User: What surface does this 64-residue minibinder cover on its target, an alkyl hydroperoxide reductase subunit C/thiol-specific antioxidant domain-containing protein from Thermodesulfobacteriota?

Target: MKTQALIIQIFRMYCPYCQKDAPNVNRLFDLIEHNPGLRGKIKILGIGAGNSPFEVNTFKKKYKIGFPLIPDADFKIHKIVGEVRTPYFVVVKLNGPKKLDVVYSRLGAHENIEAFLAEVVKLADIK

Starting binder: PEEEEEEEAEAADEADDDRRERRERRLRRIAMYLLDWVEEHDDYDNAEKIERLMKKIAKVIKEE

Backbone model:
Amino acid sequence: MKTQALIIQIFRMYCPYCQKDAPNVNRLFDLIEHNPGLRGKIKILGIGAGNSPFEVNTFKKKYKIGFPLIPDADFKIHKIVGEVRTPYFVVVKLNGPKKLDVVYSRLGAHENIEAFLAEVVKLADIK
Amino acid sequence: PEEEEEEEAEAADEADDDRRERRERRLRRIAMYLLDWVEEHDDYDNAEKIERLMKKIAKVIKEE
């Protein structure tokens, strides 16, 4: 398994902060994919809390999102995360076969996405 | 990782820690399913694969 960290974004299609932040998260994805030292090691996905498949696909097309978006129409994933407000970011680190640690869990968009990525690299001990 | 000295704090903090630990355990389980899904699929729009993923996640809720 090559993946060392997973960034999980909890968003909602109709959330204004999520809409405003979408270009930044898309840039985060681009920074990872264009960095040979990070590509394949850090993965990103988005969870559309309370969003139908149609709504997440609409959001993905509008903002040209390059990473997967999962419709969480019944709030199943959102409930497990803690019914958080959006946008919310969780980072999990792989510490071995089937051993994950939550190393980041915070509300809020990031004004400096490069600084966030650097923090993820440090917190997840990306090699 | 939790420190042993924090576990010796107040009883109220201990109850909050237990709730936090249960939520984190559930989160780690769904994060494993999400990670496996994202690594196995180039075609994340596949409705059947998404449905299977969500069924696994639903079981995490029910195990409480």

Reply: It covers a largely hydrophobic patch, formed by the target's strand residues L6, L45, I47, I70 and V92 and helical residues I77 and I80, with the N-terminus and several lysines at the rim. The binder lays two helices across it. All structures here, and every gain, loss or tie, are computational estimates rather than measurements.

User: What does L34→M do in the binder's first helix?

Reply: It leaves the ranking about the same. Leucine sits against the target's L45 and I47, and the longer, flexible methionine also reaches I8 and I77. Either hydrophobic side chain seems to suit this spot, and the starting design remains the current lead.

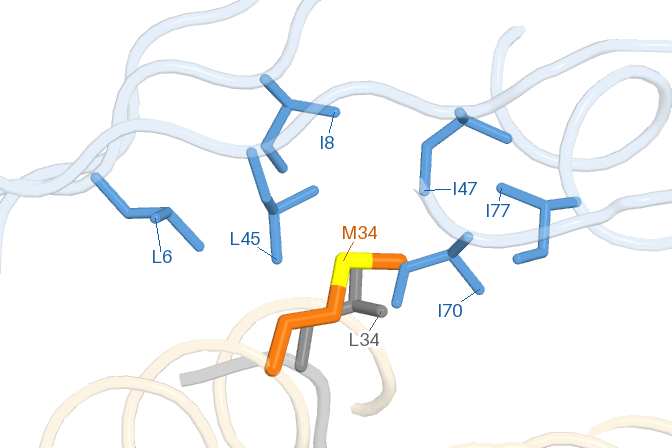
L34→M beside the target's I8, L45, I47 and I77, with the old side chain gray, the new one orange and target residues blue. In every panel, a dashed line is a polar contact in that particular model; the text goes by what most predictions agree on, which may be fewer bonds.

User: And E10→P?

Reply: Predicted affinity is essentially unchanged, so the mutation is dropped. Proline can disrupt a helix, but neither residue makes lasting contact with the target, which may explain the tolerance.

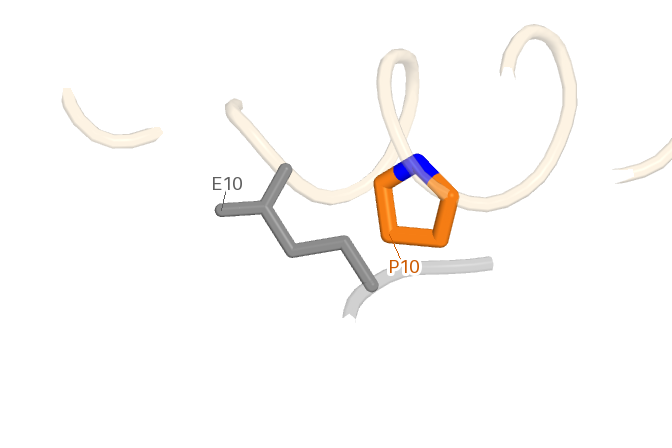
E10→P, with no target residue close enough to show.

User: What about E2→P, L34→M and D36→E together?

Reply: This variant ranks higher and becomes the current lead, carrying all three forward. Position 2 stays off the target, and M34 again reaches the target's I8 and I77. Where D36 had no steady partner, the longer glutamate meets the target's M1 and forms a salt bridge with K98. L34→M was neutral alone, and the gain cannot be assigned to any one mutation.

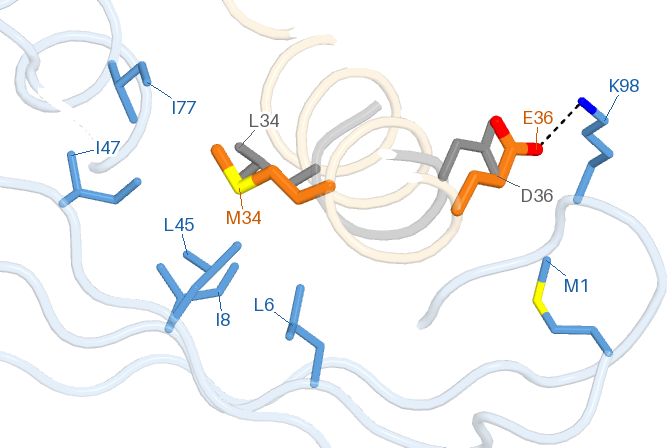
L34→M and D36→E with the target's M1, I8, L45, I47, I77 and K98.

User: How does A9→I compare with that lead?

Reply: It ranks about level and is not kept. Neither side chain engages the target, so the added hydrophobic bulk has nothing there to cover.

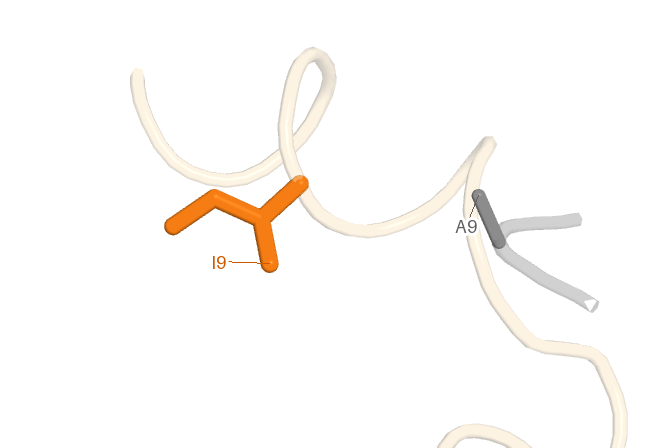
A9→I, with the old binder laid onto the new pose and no target residue nearby.

User: What happens with L27→G, E36→S and M54→R?

Reply: Predicted binding holds steady, and the lead stays. Glycine only grazes the target's I80, where leucine met both I80 and V102, and serine gives up the links to M1 and K98. In the second helix, R54 keeps the target's I70 but trades I77 for P71. Those lost contacts appear dispensable, although effects within the trio could cancel.

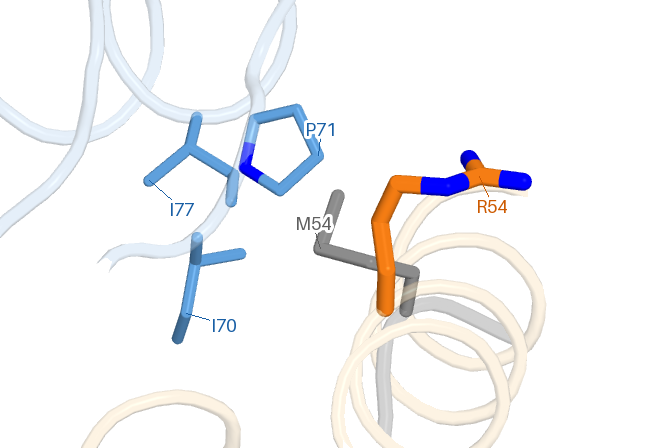
M54→R near the target's I70, P71 and I77.

User: And E3→N?

Reply: The ranking hardly moves, so E3 stays. The mutation removes a charge near the binder's N-terminus, where neither residue has a steady target partner.

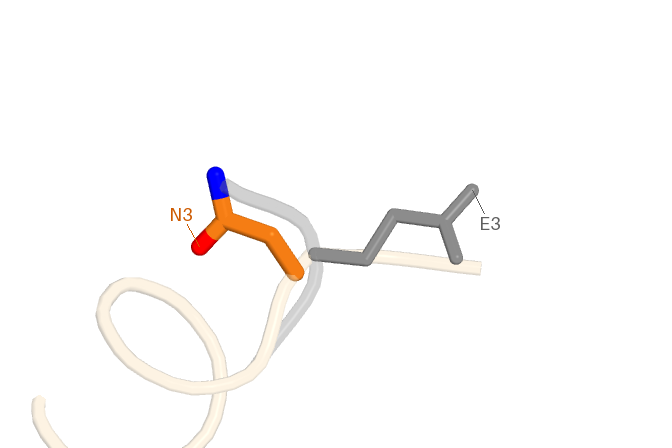
E3→N, with no target residue within view.

User: How do Y44→L, D45→N and I50→V fare?

Reply: They make an equally good predicted binder and are not adopted. In the binder's loop, L44 keeps the target's P68 but loses F67, while N45 touches K60 without aspartate's salt bridge. V50 still meets the target's I70, and the binder's E36 loses its bridge to K98. Smaller hydrophobic residues and less charge pairing seem acceptable together here.

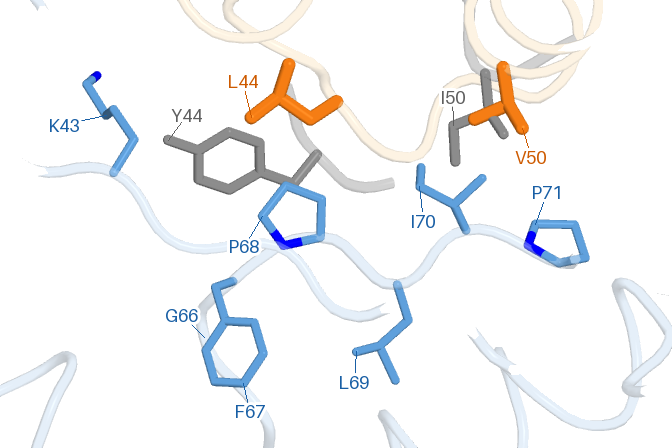
Y44→L and I50→V near the target's F67, P68, I70 and P71.

User: What about R23→L, E36→M and L53→I?

Reply: The variant ranks far lower and is discarded. In the lead, R23 lies against the target's I80, E36 pairs with K98, and L53 just brushes I70. The variant cannot be placed reliably, so its contacts are unknown. Losing the E36 charge was tolerated with serine, which makes that an unlikely sole cause.

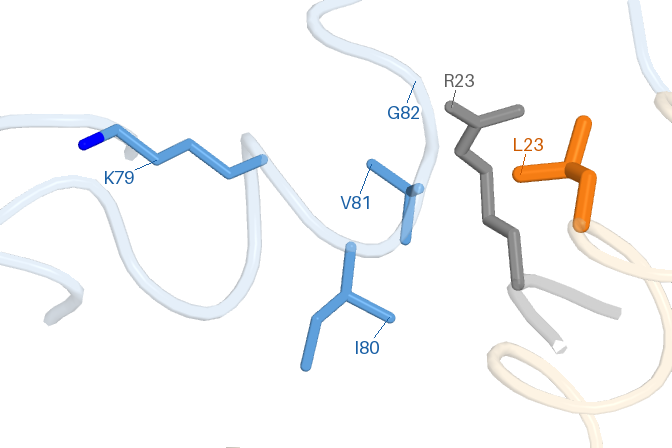
R23→L beside the target's K79, I80, V81 and G82.

User: What does E36→V do alone?

Reply: Predicted affinity stays about the same, and E36 is retained. Valine cannot pair with the target's K98 and only skims M1, suggesting that this salt bridge contributes little by itself.

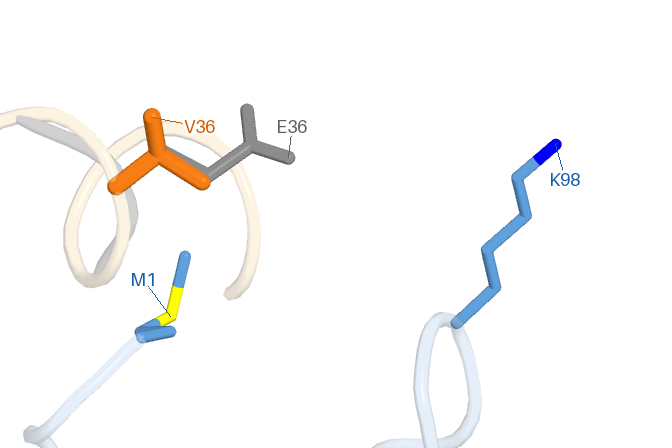
E36→V with the target's M1 and K98.

User: And R26→K?

Reply: It is predicted to strengthen binding, and this variant becomes the current lead. Both residues are positively charged, with a hydrocarbon stem suited to lying against the target's I80, and both make that contact. Elsewhere, the binder's M54 shifts from the target's I77 to P71, and W37 loses I70. These small rearrangements do not clearly explain the gain.

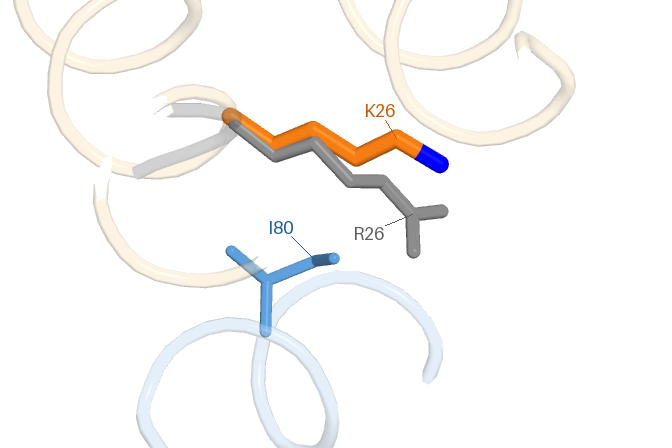
R26→K next to the target's I80.

User: What does E3→N do on this lead?

Reply: Again the rank is effectively unchanged, and the mutation is left out. Position 3 still stays clear of the target with either residue.

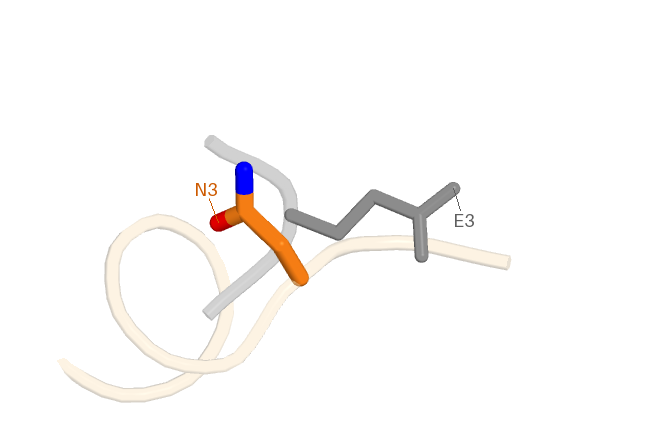
E3→N, with no target residue in range.

User: How about L27→T, R28→F and M34→L?

Reply: Predicted affinity decreases sharply, so the lead stands. Its L27 rests on the target's I80, R28 on L100, and M34 on L45, I47 and I77, but the variant has no dependable binding arrangement to compare. Leucine at 34 matched methionine earlier, so suspicion falls more on the branched, polar threonine or the bulky phenylalanine, without isolating either.

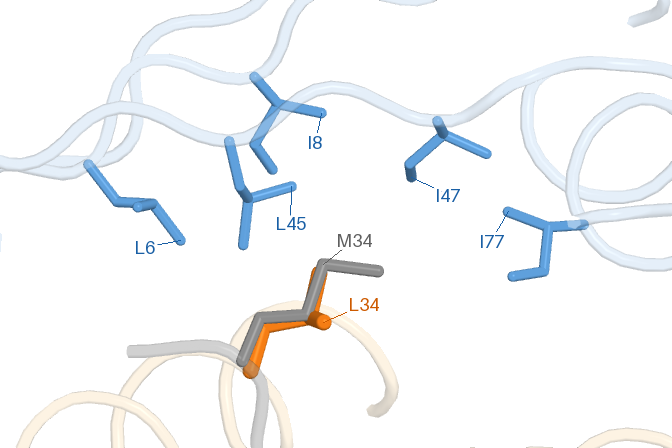
M34→L among the target's L6, I8, L45, I47 and I77.

User: And A31→E, M32→R and Y44→W?

Reply: This is a much poorer predicted binder and is set aside. In the lead, A31 sits against the target's V92, M32 spans L94, K98 and L100, and Y44 meets P68. The variant's position is too uncertain to read contacts from. Putting charges on a hydrophobic face could be costly, especially in the space of an alanine, but the larger tryptophan may also contribute.

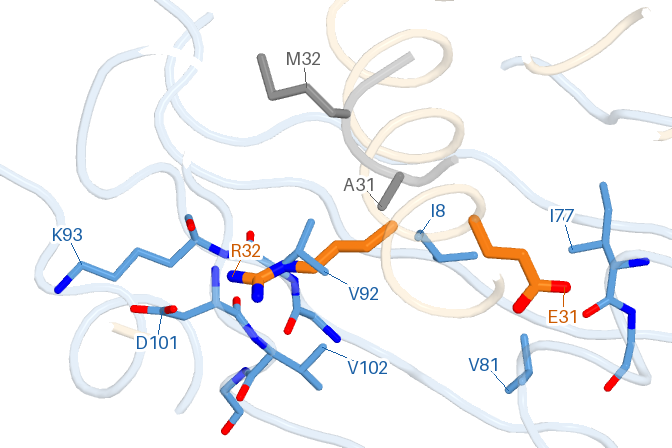
A31→E and M32→R, with the variant laid onto the earlier design's pose, near the target's I8, V81, V92 and V102.

User: What does E39→I do?

Reply: It is predicted to weaken binding, so E39 stays. Glutamate touches the target's M1 and hydrogen-bonds to the backbone of K2 and T3, as well as to T3's side chain. Isoleucine still touches T3, but its side chain cannot accept hydrogen bonds, which probably accounts for the decrease. The binder's M34 also loses the target's I77, and M54 loses P71.

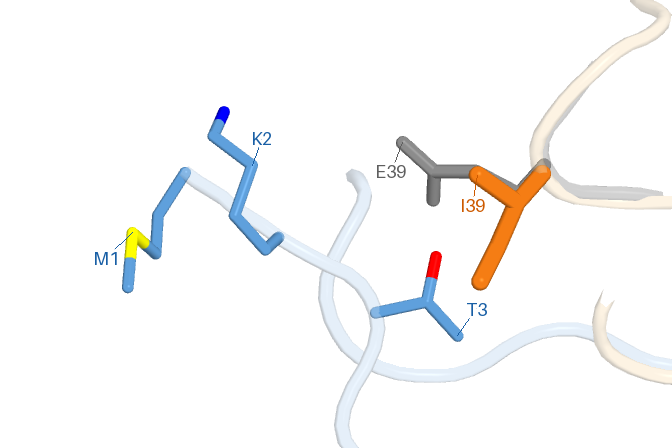
E39→I beside the target's M1, K2 and T3.

User: And L27→I?

Reply: It ranks far lower and is not kept. Leucine contacts the target's I80, whereas isoleucine meets V81 instead, and again M34 loses the target's I77 and M54 loses P71. Since glycine was tolerated here in an earlier combination, losing leucine's contact is probably not the whole explanation. Isoleucine branches right next to the backbone, and that shape may disturb how the helix seats.

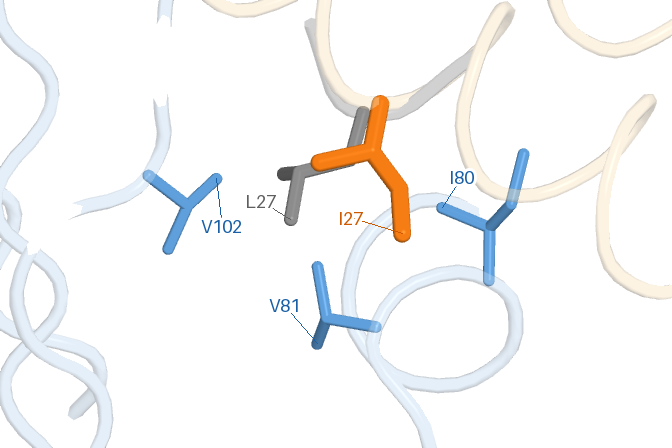
L27→I near the target's I80, V81 and V102.

User: What about L27→M, R28→H and E39→P?

Reply: Predicted affinity decreases greatly, and the lead is unchanged. The mutations replace the residues facing the target's I80, L100 and N-terminus, and no trustworthy complex emerges. Proline cannot make glutamate's side-chain hydrogen bonds and may distort the helix, but its share of the loss cannot be separated from the others.

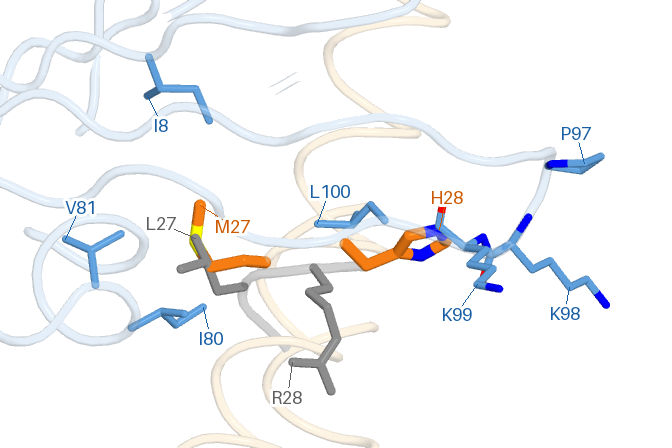
R28→H and L27→M near the target's I80, V81, K98 and L100.

User: How do M32→V, M34→I and I50→T fare?

Reply: Together they are predicted to weaken binding severely, and none is carried forward. In the lead, M32 reaches the target's L94, K98 and L100, M34 covers L45, I47 and I77, and I50 meets I70. The variant's placement is unresolved. Shorter, branched replacements may lack methionine's reach, and threonine adds polarity at a hydrophobic contact, but no single cause is established.

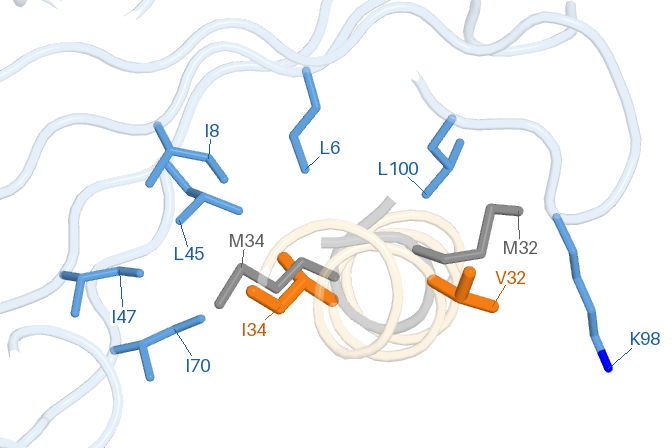
M34→I and M32→V with the target's L45, I47, K98 and L100.

User: And P1→S?

Reply: It ranks about the same, so P1 stays. Neither proline nor serine holds a contact with the target from this tip of the binder.

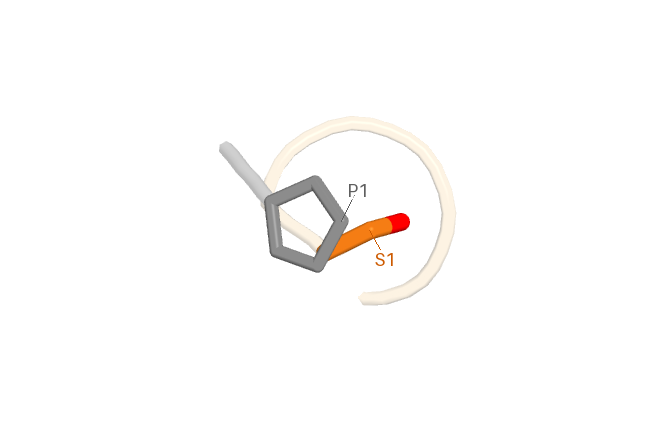
P1→S, with the old binder laid onto the new pose and no target residue close by.

User: Which design is best overall?

Reply: The lead carrying E2→P, R26→K, L34→M and D36→E ranks far higher than the start, and its interface is predicted with confidence.

Final binder: PPEEEEEEAEAADEADDDRRERRERKLRRIAMYMLEWVEEHDDYDNAEKIERLMKKIAKVIKEE

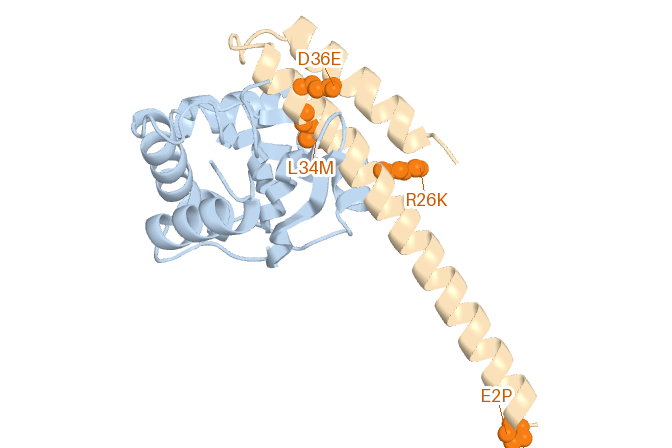
The whole final complex, with the target pale blue, the binder pale orange and side chains that differ from the start as orange spheres.

User: What does this target want from a binder?

Reply: The predictions favor a hydrophobic helical face with polar residues at its edges. In the binder's first helix, small A31 fits against the target's V92, methionine or leucine at 34 covers L45 and I47, M32 reaches L94 and L100, and L35 meets L6. The target's I80 is surrounded by the binder's R23, K26, L27, I30 and I61, with lysine preferred over arginine at 26. The binder's W37 and Y44 cover the target's P68, while I50, M54 and I57 cover I70, P71 and I77. Several of these residues were never varied alone, so their roles rest on modelled contacts.

At the rim, the predictions favor a hydrogen-bond acceptor at binder position 39, glutamate here, facing the target's K2 and T3. The salt bridge from binder position 36 looks optional, and the substitutions at 1, 3, 9 and 10 make little difference.

The clearest things to avoid are isoleucine at binder position 27 and at 39. Charges at 31 and 32, short branched residues at 32 and 34, and replacements of R23 or R28 also call for caution, though that evidence comes only from combined mutations.